Client: Which surface does this nanobody cover on its target, a peptidase A2 domain-containing protein from Halanaerobiaceae?

The target sequence is: MTFKIQIKDNLPFVQMKVQYKDKEKMLKNVLVDTGSASSILKGELVREIGIKPEPEDILGSVRGVGGSEFVYIKRVDLLSIGDIIVDDFKIDVGEMDYGFDIDAIIGMDFLQKTGAIIDLHNCSISR

The starting nanobody is: QVQLVESGGGLVQPGRSLRLSCAASGYTFISLYMAWYRQAPGKQRELVASIFFGEPPDYADSVKGRFTISRDNGKNTVYLQMNSLKPEDTAVYYCNVGRNLYWGQGTQVTVSS

Consultant: It covers a target loop running through P53, E54, P55, E56, D57 and I58, plus the strand residues L59 and Y72. Prolines and hydrophobic side chains sit among acidic ones. Numbering runs sequentially along each chain, without an antibody scheme. Every structure and outcome here comes from computational prediction, with no assay behind it.

Client: The first step is I30L, in the binder's CDR1. I30 makes a backbone-to-backbone hydrogen bond with target L59. What happens?

Consultant: Predicted binding is essentially unchanged. L30 makes the same bond, which needs no side-chain atoms, and that probably explains the tolerance. The starting sequence remains the working design.

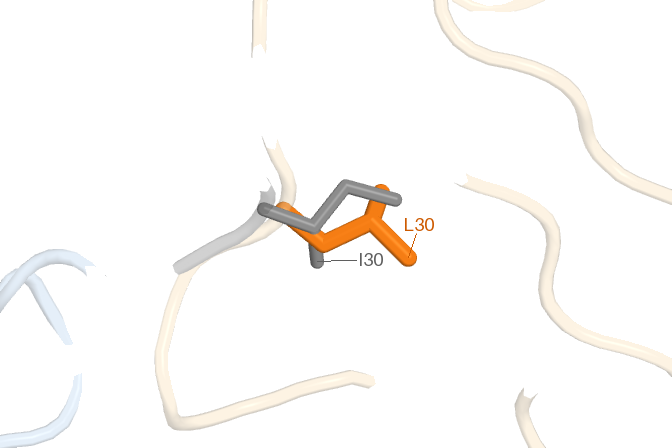
Close-up of I30L, with the old side chain gray and the new one orange; target residues are blue in these views, but none is close enough to appear here. These views use one predicted model apiece and draw its polar contacts as dashes; a bond that most other predictions lack is treated as absent in the text.

Client: What about S31T in CDR1 with F52I and F53M in CDR2? S31 grazes the target loop, F52 rests on target P53, E54 and P55, and F53 on target P53, L59 and Y72.

Consultant: Computed binding goes down sharply, and no reliable pose emerges. Losing both aromatic rings may remove broad surfaces suited to the target's prolines and hydrophobic residues, but the three replacements cannot be judged separately.

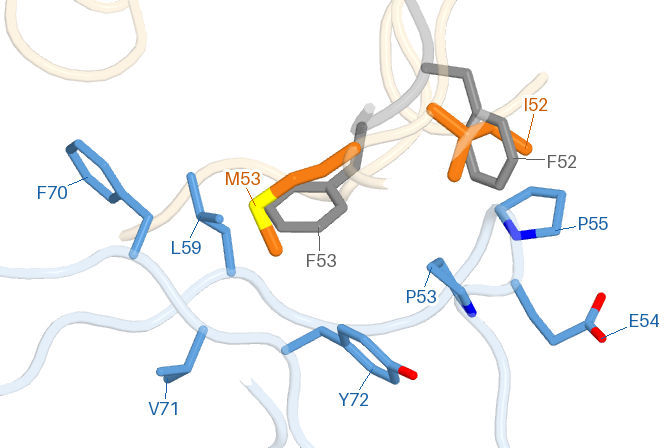
Close-up of F53M and F52I with target P53, E54, P55, L59, F70, V71 and Y72.

Client: And G54P in CDR2? The glycine has no consistent contact with the target.

Consultant: It comes out ahead in the prediction and joins the working design. Binder P54 now lies against target P53, while binder F53 gives up its contacts with target P53 and Y72. Proline offers a nonpolar ring and restricts the backbone, so it may both add packing and steady CDR2.

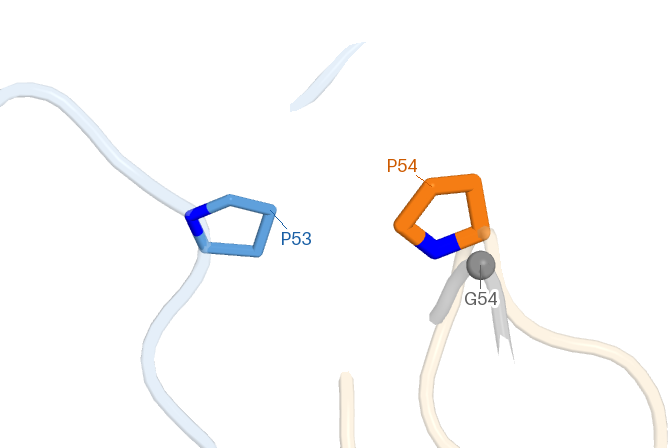
Close-up of G54P with target P53.

Client: Next is P54G with R99E and L101S, both in CDR3. Binder P54 touches target P53, R99 touches target P55, and L101 touches target E56.

Consultant: Predicted binding is reduced, so the working design stays. G54 loses the proline's contact, although F53 regains target P53 and Y72. E99 still meets P55, and S101 only brushes E56. Undoing the proline could explain the decline, and a glutamate near an acidic loop may add to it.

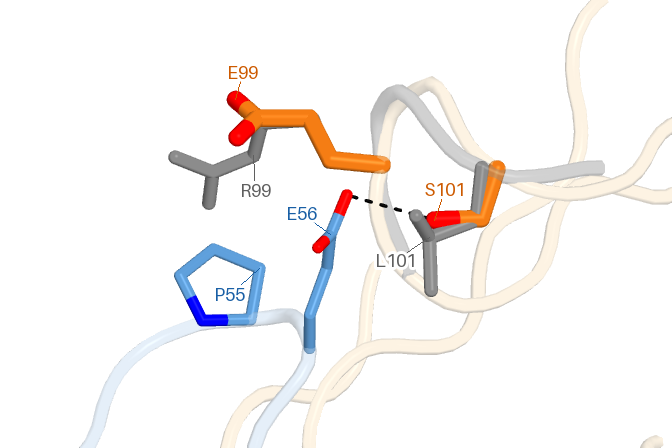
Close-up of R99E and L101S with target P55 and E56.

Client: How do S31K, Y33M and G98F fare together? S31 and the CDR3 residue G98 skim the target loop. Y33 packs against target P55 and shares a backbone hydrogen bond with it.

Consultant: The combination is predicted to be severely damaging, and the model cannot place the binder with confidence. It removes a ring from against P55 and enlarges two small residues beside the loop. Either lost packing or crowding could be responsible.

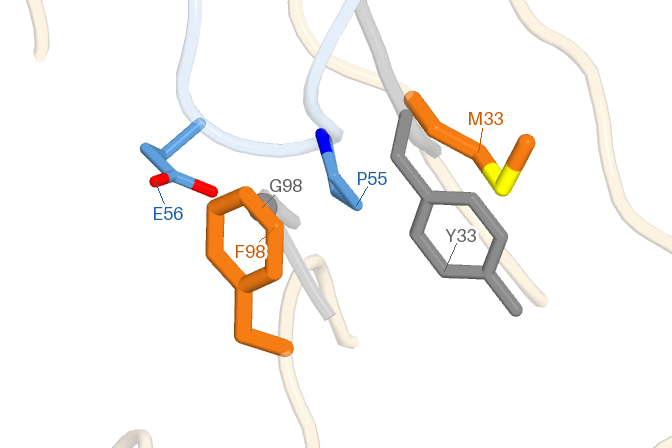
Close-up of G98F and Y33M, laid onto the earlier design's pose, with target P55 and E56.

Client: Suppose we make I30Q, S31F and G98K. I30 has its backbone bond to target L59, while S31 and G98 lightly touch target P55 and E56, with S31 also near D57.

Consultant: That falls far behind in the prediction, again without a dependable pose. Lysine might seem suited to an acidic loop, but charge helps only if the side chain fits. Like the previous step, this one alters both 31 and 98, so neither is singled out.

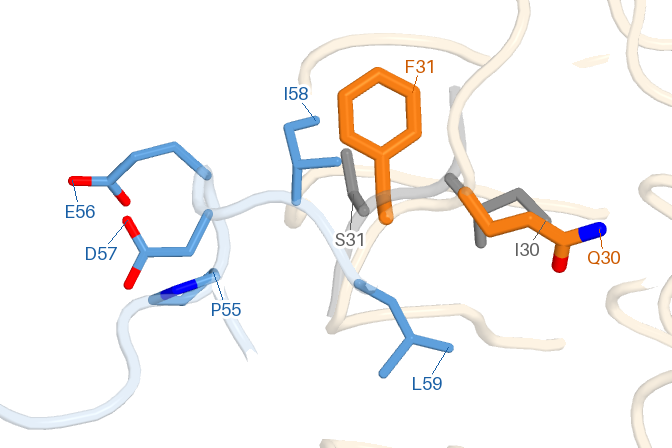
Close-up of I30Q and S31F with target P55, E56, D57, I58 and L59.

Client: What about I30L, S31L and N100G? I30 bonds to the backbone of target L59, S31 grazes the loop, and N100 in CDR3 has no lasting target contact.

Consultant: Predicted binding is improved, and all three enter the working design. L31 packs against target E56 and I58. L30 keeps the backbone bond and adds packing on L59, while binder L32 loses touch with I58. G100 makes no steady contact. Extra nonpolar contact from CDR1 is a plausible cause, though this step cannot divide the credit.

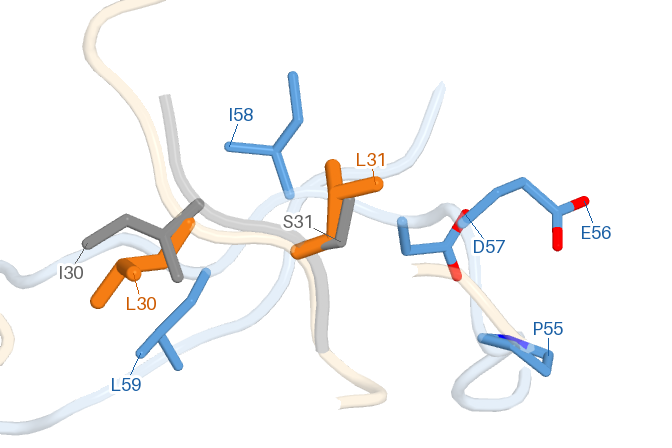
Close-up of S31L and I30L with target P55, E56, D57, I58 and L59.

Client: Now L32A alone, in CDR1. The leucine sits against target P53, D57, L59 and Y72, with backbone hydrogen bonds to P55 and D57.

Consultant: Computed binding drops a long way. A32 retains only its bond and packing with D57. The leucine appears to bridge the target's loop and strands by filling a hydrophobic patch that alanine's methyl group is too short to reach. L32 stays.

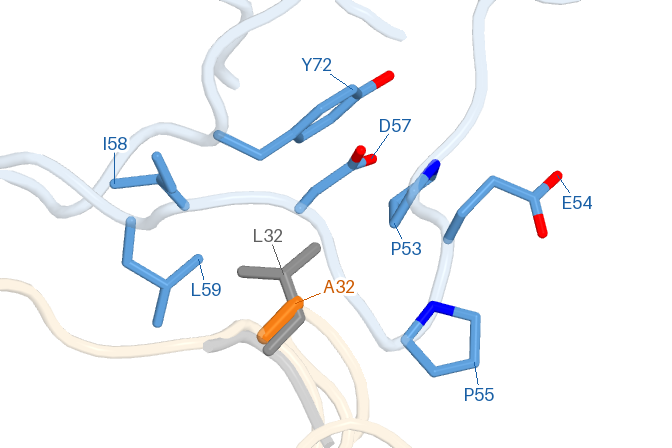
Close-up of L32A with target P53, E54, P55, D57, I58, L59 and Y72.

Client: And L31S? That restores the serine where leucine now contacts target E56 and I58.

Consultant: It is predicted to be strongly deleterious. S31 only skims the loop, binder L32 loses its backbone bond to target P55, and binder F53 loses a contact with target V71. This isolates L31 as important to the working design, perhaps because it helps seat its neighbours as well as covering I58.

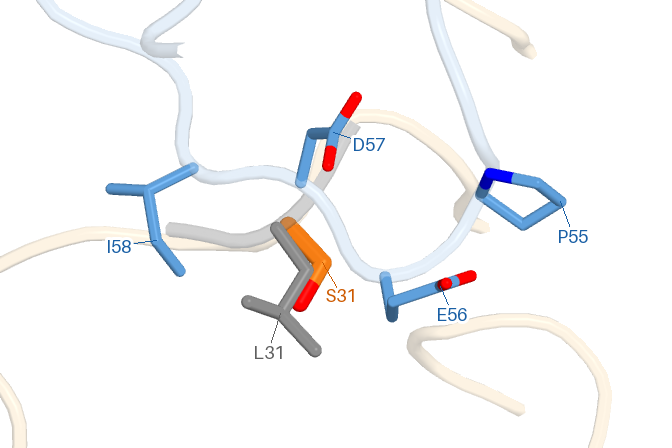
Close-up of L31S with target P55, E56, D57 and I58.

Client: What does L30I do? L30 both packs against target L59 and bonds to its backbone.

Consultant: Computed binding goes up, and the working design takes isoleucine back. I30 keeps both interactions, and binder L32 regains target I58. Isoleucine branches closer to the backbone, which may position CDR1 more favorably. The two residues were about equal in the starting design, so the preference seems to depend on the surrounding sequence.

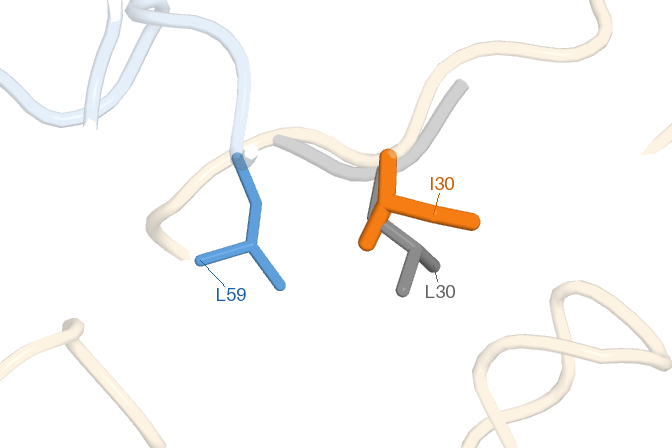
Close-up of L30I with target L59.

Client: Then G98I by itself, where the glycine just brushes target P55 and E56?

Consultant: Predicted binding is greatly reduced, even though I98 gains packing against E56. The contacts alone do not explain this. There may be too little room for a bulky residue, or CDR3 may need a backbone shape that glycine adopts easily. The glycine is retained.

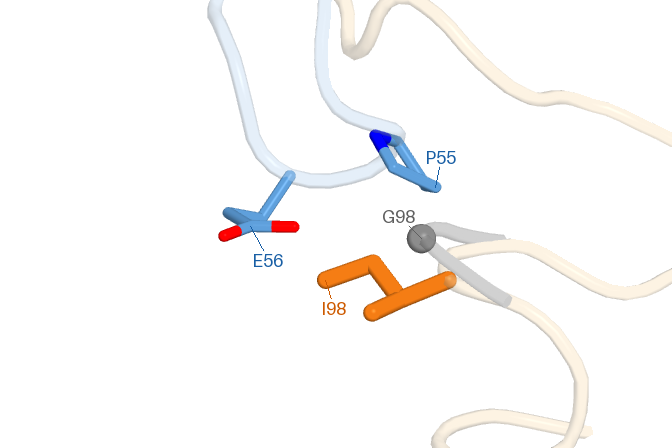
Close-up of G98I with target P55 and E56.

Client: Consider F53Y, G98R and L101S. Binder F53 now rests on target L59, F70 and V71. G98 is lightly in touch with target P55 and E56, and L101 with E56.

Consultant: This set comes out well behind in the prediction, with no trustworthy pose. Tyrosine brings a polar hydroxyl to a hydrophobic site, but losing G98 could be enough to explain the result, so tyrosine's own effect remains unknown.

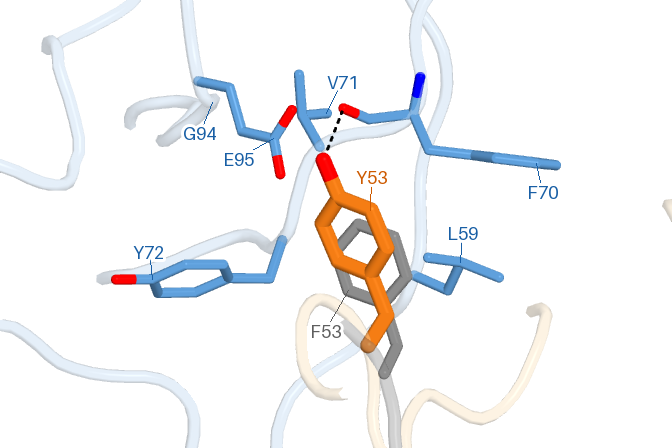
Close-up of F53Y with target L59, F70, V71, Y72, G94 and E95.

Client: What of I30L, L32A and G98R? I30 holds target L59, L32 spans target P53, D57, I58, L59 and Y72, and G98 skims the loop.

Consultant: Together they are predicted to be highly deleterious, leaving the binder's placement uncertain. That fits the single replacements, since the predictions have already preferred I30, L32 and G98 individually.

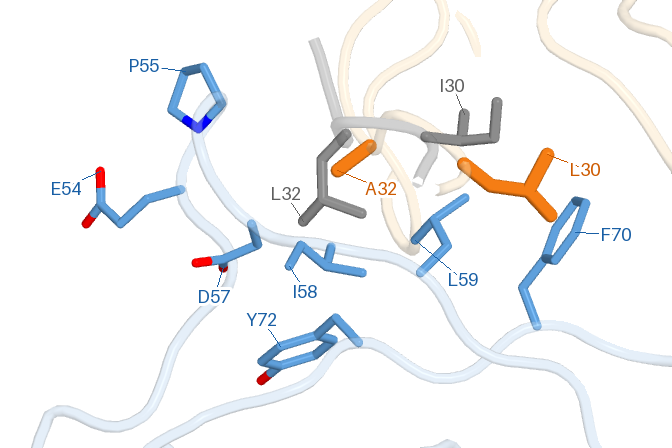
Close-up of L32A and I30L with target E54, P55, D57, I58, L59, F70 and Y72.

Client: How about L31N? In the current working design, L31 only lightly touches target P55 through I58.

Consultant: Computed binding goes down, so leucine stays. N31 does form a hydrogen bond to the backbone of target E56, but a polar group must shed water to make such a bond, which can cancel the gain. Both serine and asparagine trail leucine, suggesting that nonpolar bulk helps here even when its contacts look light.

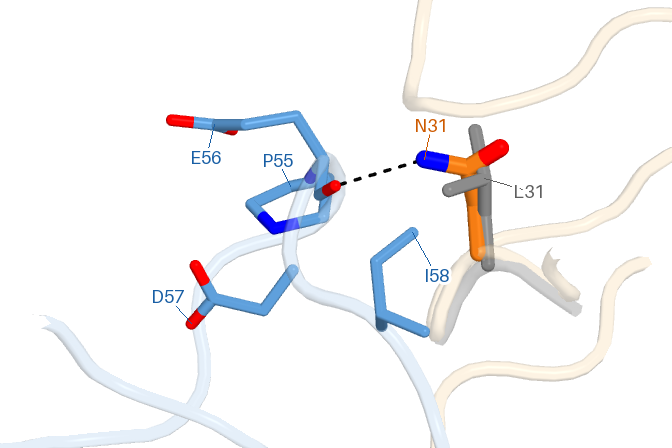
Close-up of L31N with target P55, E56, D57 and I58.

Client: And L31R, L32F and G98K? L31 and G98 graze the loop, while L32 fills its patch and bonds to the backbone of target D57.

Consultant: Predicted binding falls steeply, and no convincing pose is found. Phenylalanine may overfill the leucine's site, and two long cationic side chains may fit poorly despite the nearby acids. With G98 also gone, this says little about F32 or R31 individually.

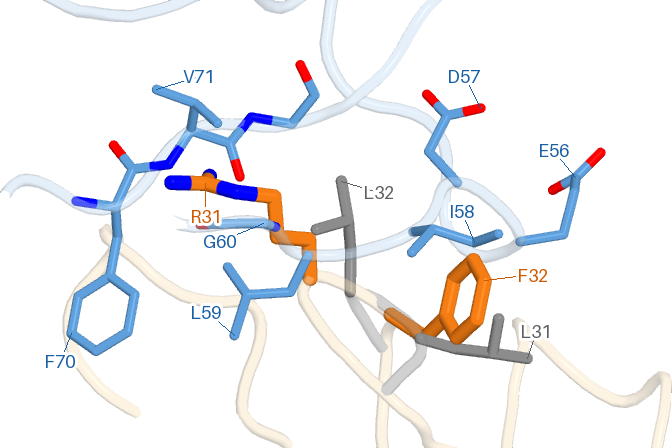
Close-up of L32F and L31R, laid onto the earlier design's pose, with target E56, D57, I58, L59, G60, F70, V71 and Y72.

Client: What does G98R do alone, given the glycine's slight contact with target P55 and E56?

Consultant: It is predicted to be very damaging, and the pose becomes unreliable. Any attraction to E56 fails to compensate. Since both isoleucine and arginine do poorly as single replacements, size or backbone geometry is a likelier cause than charge. This could also account for the other steps that replace G98.

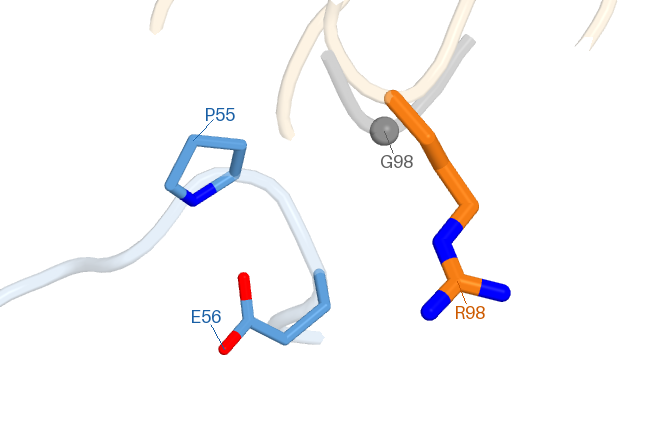
Close-up of G98R with target P55 and E56.

Client: What about F52I, F53T and P54V in CDR2? F52 lies along target P53, E54 and P55, F53 against target L59, F70 and V71, and P54 against target P53.

Consultant: The variant lands far behind in the prediction, without a credible pose. Three rings give way to side chains branched near the backbone, probably changing both the loop's shape and its packing surface. No single replacement can be blamed.

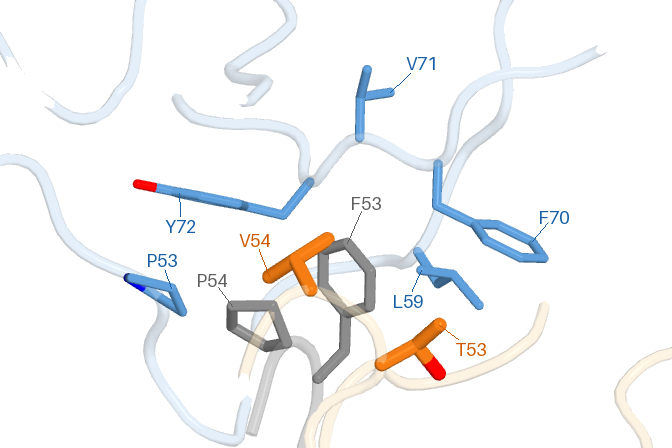
Close-up of F53T and P54V with target P53, L59, F70, V71 and Y72.

Client: Which design is best overall?

Consultant: The working design left by L30I. It differs from the start by S31L, G54P and N100G, comes out far ahead of it in the prediction, and has a confidently modelled interface.

Its sequence is: QVQLVESGGGLVQPGRSLRLSCAASGYTFILLYMAWYRQAPGKQRELVASIFFPEPPDYADSVKGRFTISRDNGKNTVYLQMNSLKPEDTAVYYCNVGRGLYWGQGTQVTVSS

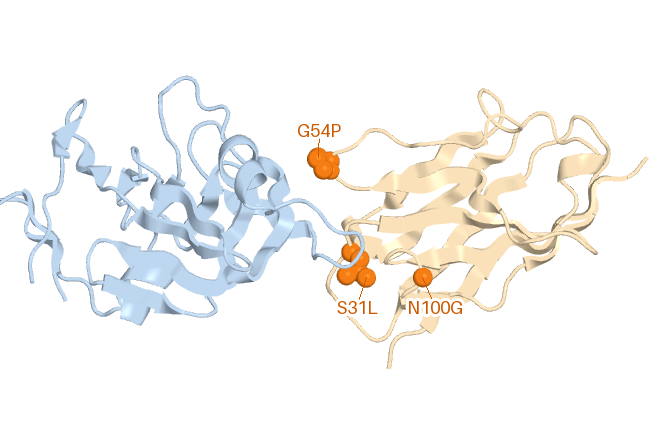
The whole final complex, with the target pale blue, the binder pale orange and the side chains that differ from the start as orange spheres.

Client: So what does this target want from a binder?

Consultant: The predictions favor nonpolar packing around a CDR1 that hydrogen-bonds to the target's backbone, through binder I30 to L59, L32 to D57 and Y33 to P55. Position 32 needs a side chain with leucine's reach into the patch formed by target P53, I58, L59 and Y72. Leucine is preferred at 31 and, in the final context, isoleucine at 30.

In CDR2, the predictions favor proline at 54 against target P53. Binder F52 covers the target loop, and F53 covers target L59, F70 and V71. Binder F29 meets target I58, and Y33 and R99 meet target P55. These contacts look worth preserving, though none of those five residues is replaced alone, and the contribution of G100 is likewise unresolved.

The modelled results argue against shrinking L32, putting small polar residues at 31, or replacing G98 with a bulky side chain, even a positive one beside this acidic loop.